# Reworking a minibinder against a DinB family protein, one trial at a time

The target is a DinB family protein from Actinomycetes, and the sequence used may be a single domain of it.

Target sequence: MSFLDYLREAVIGKLAGLSDEDARRPKVASGTSLLWLVRHLTVVELNWFEWAYQGIGEEPRESDEVPLDGATVAEEIAAYRDAIARANKVAAAVGADLDRPGARSLRPGGEAPSMRWVLVHMIEETGRHAGHADIIREQLDGAVGR

The binder is a 67-residue minibinder.

Starting design: SPRIDDEEFERRFQQLIDRLEAAPIEEYEEIFREFLDLLLRWPGDAAAIGAYFDRFQRALDEAAENQ

The predicted pose of the binder on its target:
């Protein structure tokens, strides 16, 4: 399993055993919930691998404008796993040609990134959010005695 | 950032590992980010990159155990 897959699974694992209500519960200081983190990462996966690297779609997705009302842990994990599978197909198709630039950039005015850059960026962002998920889960577990 | 060759990458990677072994846990995120920045400057293939992640993960686990 690649290191990026390890981080992706670490994020998913922090939702284990949570009700949909607890997974939607925001952290007081940031307003960030575990379910929001998963949706955000789903969007980031699709935007960098499909929209930016492959040039698929008209507009990049926006992660922060959709309310989580009614969203379930099962549905959001399924969407994240689907995005991961699609991202891994894009990376596999590139093979050894890691330095070939993709179609376009999510960074304003930036060059279209190589697959090497996309993978390193995804590791940084997924790792950072895995750390956020750890903190949020500890707060949830402390509140309910887990 | 200028590209670096295999020998220079290995040298800098070892410096990061040495620093990790002596660092308090609060520095681990910064050291990891530096490792990621170094990877962007090195044109290693996927297998070589994977091997360096395995080495970094092992060093991180060992350093955390010694805290």
């Amino acid at each position: 399993m690649s290191f990026l897959d390890y981080l992706r699974e670490a994020v998913i694992g922090k939702l284990a055993g949570l009700s949909d209500e607890d997974a939607r519960r925001p952290k007081v200081a940031s307003g960030t919930s575990l379910l929001w983190l998963v949706r955000h990462l789903t969007v980031v996966e699709l935007n960098w691998f499909e929209w930016a690297y492959q040039g698929i779609g008209e507009e990049p997705r926006e992660s922060d404008e959709v309310p989580l009302d009614g969203a379930t842990v099962a549905e959001e994990i399924a969407a994240y796993r689907d995005a991961i599978a699609r991202a891994n197909k894009v990376a596999a198709a590139v093979g050894a040609d890691l330095d070939r630039p993709g179609a376009r950039s999510l960074r304003p005015g930036g060059e279209a990134p190589s697959m090497r850059w996309v993978l390193v960026h995804m590791i940084e962002e997924t790792g950072r959010h895995a750390g956020h998920a750890d903190i949020i889960r500890e707060q949830l577990d402390g509140a309910v005695g887990r | 950032s200028p590209r670096i060759d295999d020998e220079e990458f290995e040298r800098r990677f070892q410096q990061l590992i040495d620093r990790l072994e002596a660092a308090p846990i609060e520095e681990y995120e910064e050291i990891f980010r530096e490792f990621l920045d170094l990877l962007l400057r090195w044109p290693g293939d996927a297998a070589a990159i994977g091997a360096y992640f395995d080495r970094f993960q092992r060093a991180l686990d060992e350093a955390a155990e010694n805290q």

Every pose and every outcome below is a computer prediction, taken from a model's own scoring of the interface; nothing was measured.

In the starting pose, the binder lays its helices 2 and 3 against a target surface formed by F3, near the start of the chain, and a helical stretch from R116 to G127. The middle of this surface is greasy, with W117, V120 and I123, while R116 and E124 add charge. On binder helix 2, F32 packed on target F3 and I123, R33 paired its positive charge with target E124, L36 lay over V120, I123 and E124, and L40 covered W117 and V120. On helix 3, F53 packed on target F3 and I123. Two loop residues completed the contact: binder R3 formed a salt bridge with target D99, and the backbone of binder G44 hydrogen-bonded to target R116.

Each trial made two mutations in the working design, which was replaced only when a trial outperformed it.

Trial 1. The mutations were L36F on helix 2 and F53Y on helix 3, and the modelled interface deteriorated. L36 had packed on target V120, I123 and E124; F36 kept V120 and E124 but exchanged I123 for H121. Y53 held on to F3 and I123 and also met E124. The whole pose shifted, however, and the neighbouring binder residue F32 lost both F3 and I123. Perhaps the larger ring at 36 could not fit without displacing its neighbours, though the two mutations were not separated. The starting design remained the working design.

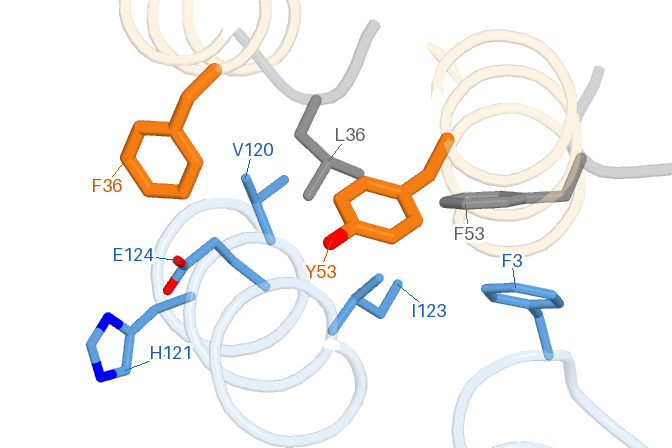
L36F and F53Y, with the old side chains in gray, the new ones in orange and target residues F3, V120, H121, I123 and E124 in blue. These views use one predicted model apiece and draw its polar contacts as dashes; the description keeps to bonds found in a majority of the models.

Trial 2. R33H on helix 2 and G44D in the following loop brought a large predicted loss. R33 had packed against target E124 and formed a salt bridge with it, while G44 had offered its backbone to target R116. With both changed, the model settled on no reliable placement, so no new contacts can be read. One plausible factor is size: glycine has no side chain, and any replacement adds bulk where the loop meets the target. The working design stayed as it was.

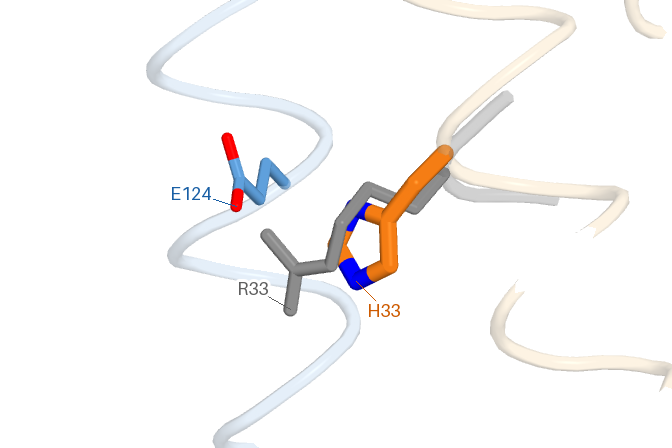
R33H beside target E124.

Trial 3. F32Q and F35L, both on helix 2, outperformed the working design in silico by a wide margin. F32 had packed on target F3 and I123, whereas Q32 only grazed E124. Residue 35 had no steady target contact before or after. Elsewhere, binder R33 gave up its contacts with E124, L40 extended onto R116, F53 reached V120, and the backbone of W42 gained a hydrogen bond to R116. A polar side chain may simply suit the neighbourhood of charged E124 better than a phenylalanine, but F35L could have contributed too. Both mutations were carried forward.

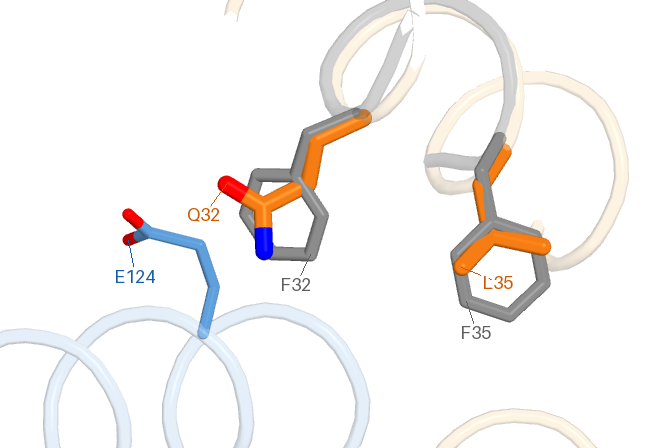
F32Q and F35L near target E124, with the old binder laid onto the new pose.

Trial 4. W42E in the loop and D54I on helix 3 made the modelled interface far worse. The backbone of W42 had been hydrogen-bonded to target R116, and D54 had packed on target F3. Neither replacement was placed with confidence. An acid at 42 might have been expected to attract R116, yet the pair failed to hold a pose; losing tryptophan's large aromatic side chain may have unsettled the loop. The working design was kept.

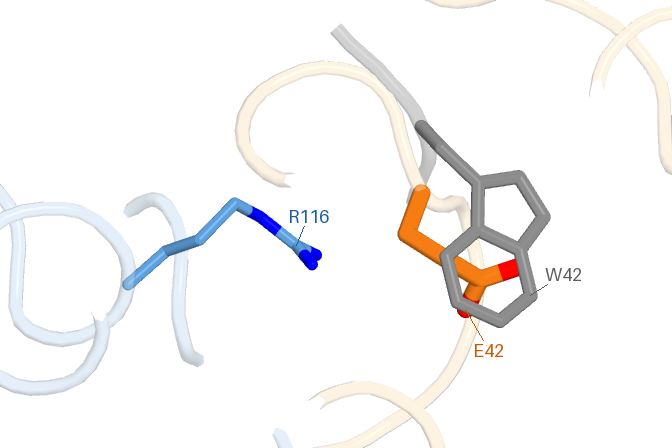
W42E beside target R116.

Trial 5. A47E and Q57F, both on helix 3, gave a predicted gain. A47 had no steady contact with the target, and neither did E47. Q57 had only brushed target F3, while F57 packed on F3 and G127. Binder Q32 also formed a hydrogen bond to target E124. The likeliest reason is that an aromatic ring covers the greasy F3 better than a polar amide does, although A47E was not tested alone. Both mutations joined the working design.

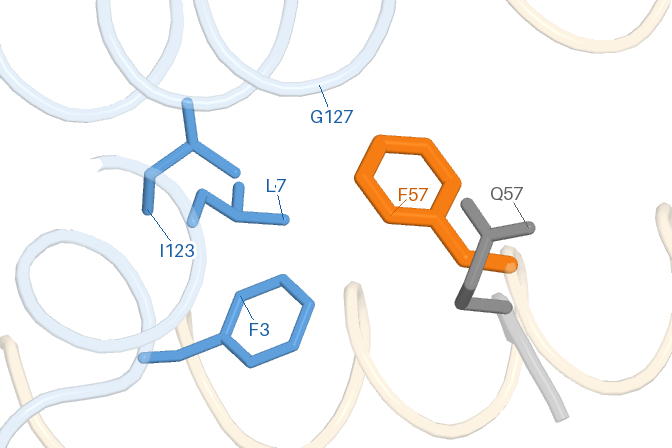
Q57F near target F3, L7, I123 and G127.

Trial 6. With P43T in the loop and A51Q on helix 3, the design underperformed in silico. Position 43 lightly touched target R116 both before and after, and position 51 had no steady contact either way. The contacts therefore do not explain the result. Replacing proline may have loosened the loop, but that is only an inference. Neither mutation was kept.

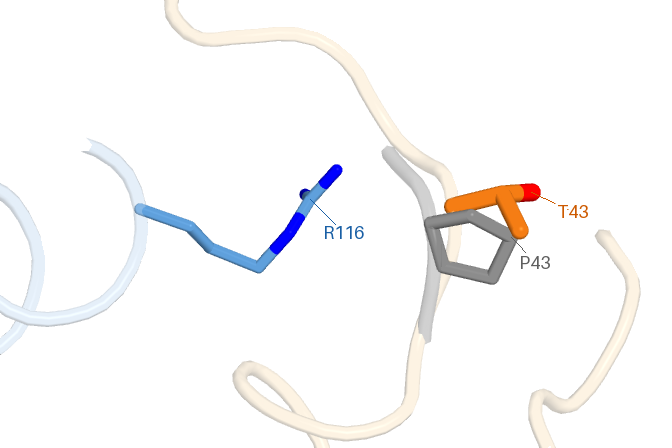
P43T beside target R116.

Trial 7. D45F, at the loop's end, and D54W, on helix 3, led to a severe predicted loss. D45 had made light contact with target L98, and D54 had packed on target F3. After the changes the model could not place either residue reliably. Two large aromatic side chains may have been too bulky for the space that the aspartates occupied. The working design was unchanged.

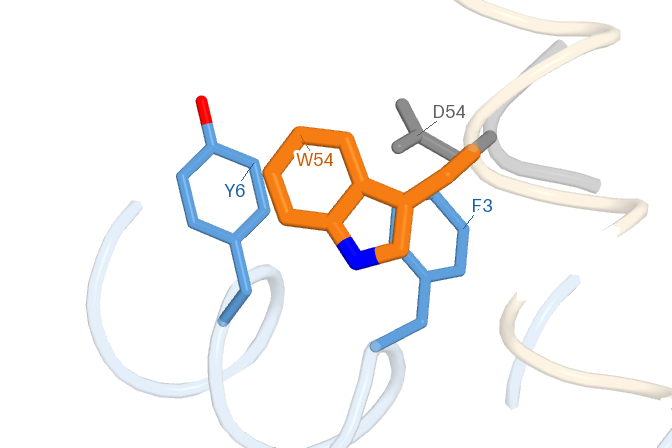
D54W near target F3 and Y6.

Trial 8. L40M on helix 2 and D45E in the loop looked conservative, but the modelled interface deteriorated sharply. L40 had packed on target R116, W117 and V120, while D45 had touched L98 lightly. No dependable pose emerged for the pair. Methionine is more flexible than leucine and may fill the same space less firmly; the contribution of D45E is unknown. Neither mutation was adopted.

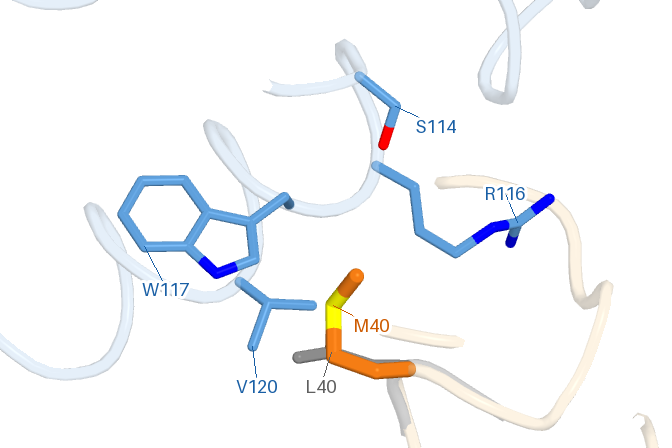
L40M near target S114, R116, W117 and V120.

Trial 9. R3F in the first loop, paired again with L40M, was also far worse by prediction. R3 had formed a salt bridge with target D99; F3 of the binder merely grazed that residue. M40 still packed on target R116 and W117 but lost V120. Phenylalanine has no charge with which to answer D99, a reasonable cause for part of the loss, with L40M possibly adding to it. The working design stood.

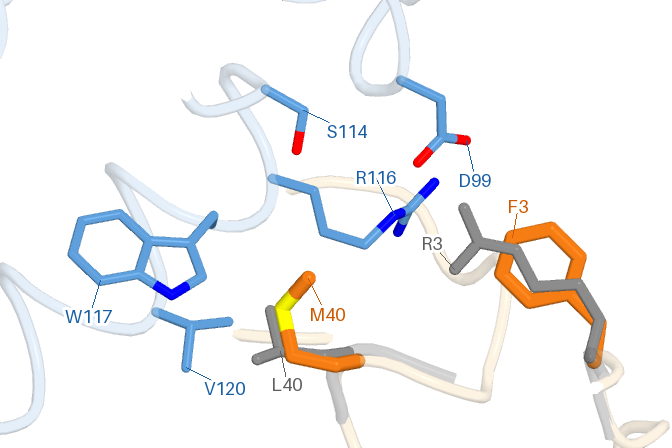
L40M and R3F, with target residues D99, S114, R116, W117 and V120.

Trial 10. Q32N on helix 2 and A46V on helix 3 resulted in a predicted loss. Q32 had been hydrogen-bonded to target E124, and N32 only skimmed it. A46 had lightly touched target L98 and L119, whereas V46 packed more fully on L98. The extra greasy contact evidently did not compensate. Asparagine is shorter than glutamine, which may be why the hydrogen bond disappeared. The working design was retained.

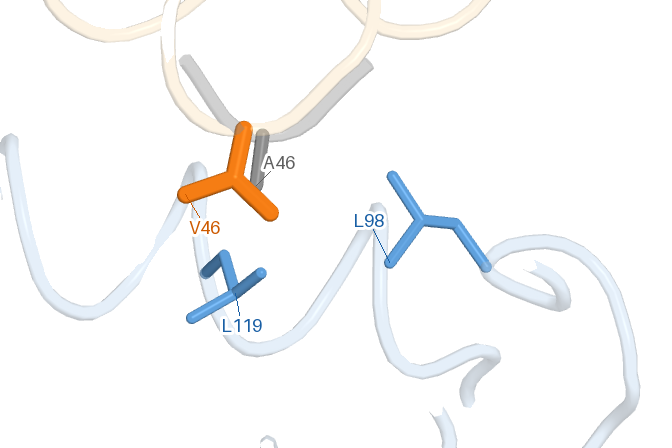
A46V near target L98 and L119.

Trial 11. L36K on helix 2 and G44Y in the loop left the modelled interface much weaker. On paper, nothing was missing: K36 still packed on target V120 and E124 and added a salt bridge with E124, and the backbone of Y44 kept its hydrogen bond to R116. The listed contacts cannot account for the drop. A possible cost is placing lysine's charge against greasy V120, but tyrosine's bulk at 44 is an equal suspect. Both mutations were dropped.

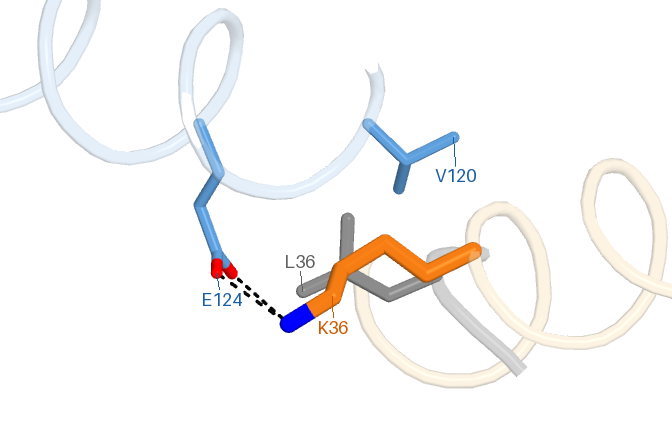
L36K near target V120 and E124.

Trial 12. Q32S on helix 2 and P43I in the loop underperformed heavily in silico. Q32 had supplied the hydrogen bond to target E124, and P43 had touched R116 lightly. The model found no trustworthy arrangement for the changed pair. Serine is polar but much shorter than glutamine, so it may not reach E124; P43I could also be responsible. The working design carried on unaltered.

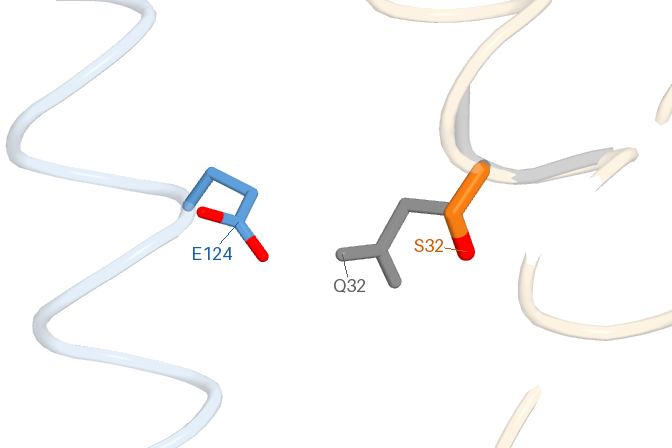
Q32S beside target E124, with the variant laid onto the earlier design's pose.

Trial 13. L36H on helix 2 and F57L on helix 3 produced a predicted loss, though not a collapse. H36 packed on target V120 and E124 just as L36 had. L57 kept F3 but lost G127, and the hydrogen bond from binder Q32 to target E124 vanished. Leucine is smaller than phenylalanine and lacks its flat ring, which may explain the reduced coverage at 57. The mutations were not carried forward.

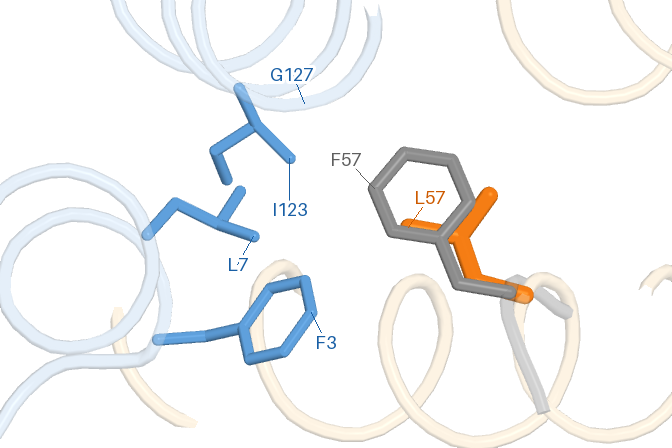
F57L near target F3, L7, I123 and G127.

Trial 14. P43N in the loop and A46R on helix 3 made the predicted interface far worse. P43 had brushed target R116, and A46 had lightly met L98 and L119. No pose could be trusted after the change. A long, charged arginine is a poor match for two leucines, a sensible suspicion that the pairing with P43N leaves unproven. The working design was kept.

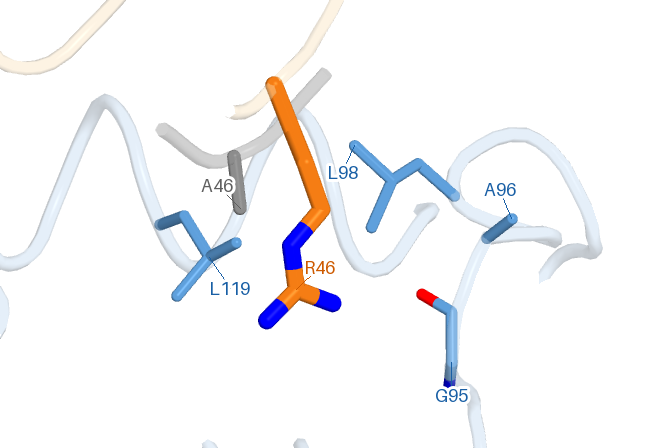
A46R near target G95, A96, L98 and L119, with the variant laid onto the earlier design's pose.

Trial 15. R3Y and G44W, both in loops, caused another large predicted loss. R3 had paired with target D99, and the backbone of G44 had been hydrogen-bonded to R116. Neither new residue received a confident position. Tyrosine cannot supply the positive charge that D99 had been matched with, and tryptophan puts great bulk where there had been none; the trial cannot say which mattered more. Neither mutation was accepted.

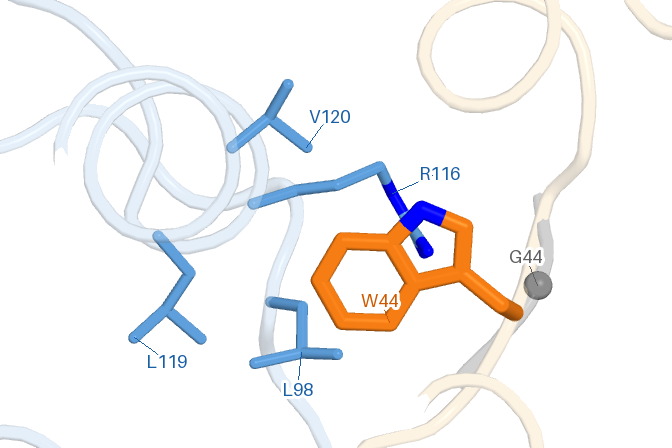
G44W near target L98, R116, L119 and V120.

Trial 16. W42Q in the loop and F57V on helix 3 sharply worsened the modelled interface. The backbone of W42 had been bonded to target R116, while F57 had packed on F3 and G127. The model gave no firm placement for either substitute. Both mutations removed an aromatic ring, and valine is probably too small to cover what phenylalanine did. The working design from trial 5 was left in place.

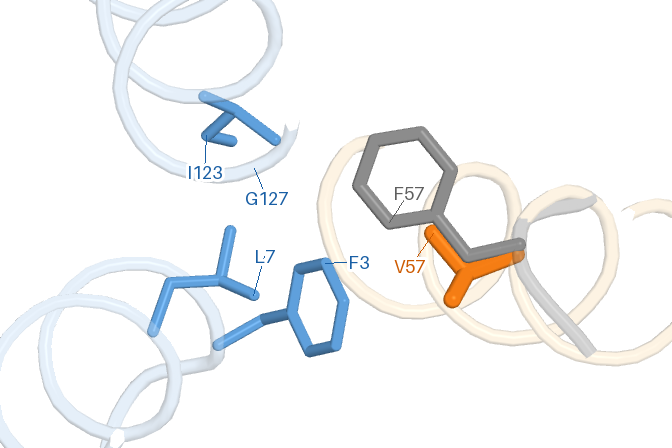
F57V near target F3, L7, I123 and G127, with the variant laid onto the earlier design's pose.

The best design overall is therefore the one reached in trial 5, carrying F32Q, F35L, A47E and Q57F. It is predicted to be far better than the starting design, with a confidently modelled interface.

Final design: SPRIDDEEFERRFQQLIDRLEAAPIEEYEEIQRELLDLLLRWPGDAEAIGAYFDRFFRALDEAAENQ

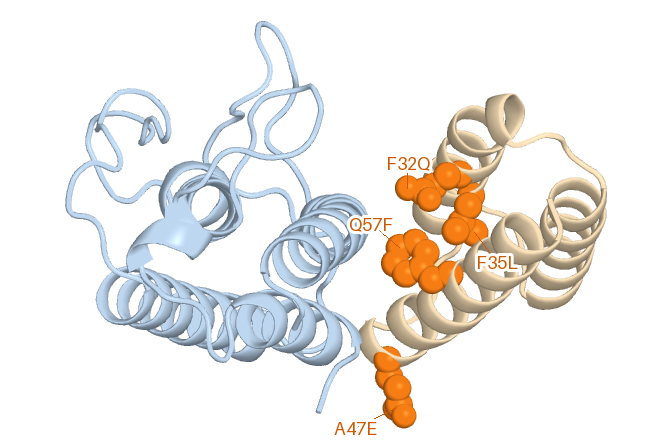
The whole final complex, with the target in pale blue, the binder in pale orange and the side chains that differ from the start shown as orange spheres.

What this target wants from a binder, so far as the predictions show, is a greasy core with well-matched polar contacts around it. Facing target F3, V120 and I123, they favor phenylalanine at 53 and 57; leucine and valine at 57 both came with losses. Leucine is favored at 36 and 40, over V120 and its neighbours, and even methionine at 40 appeared only in much weaker designs. Beside target E124, glutamine at 32 is the best choice seen, since phenylalanine, asparagine and serine all belonged to lower-ranked designs. At the loops, the predictions favor arginine at 3 to pair with D99, and tryptophan at 42 and glycine at 44, whose backbones bond to R116. They advise against bulk at 44, against replacing proline at 43, and against large greasy residues at 54. Because mutations were always made in pairs, each of these lessons is a well-supported suspicion at most, and only experiment could show whether the final design binds.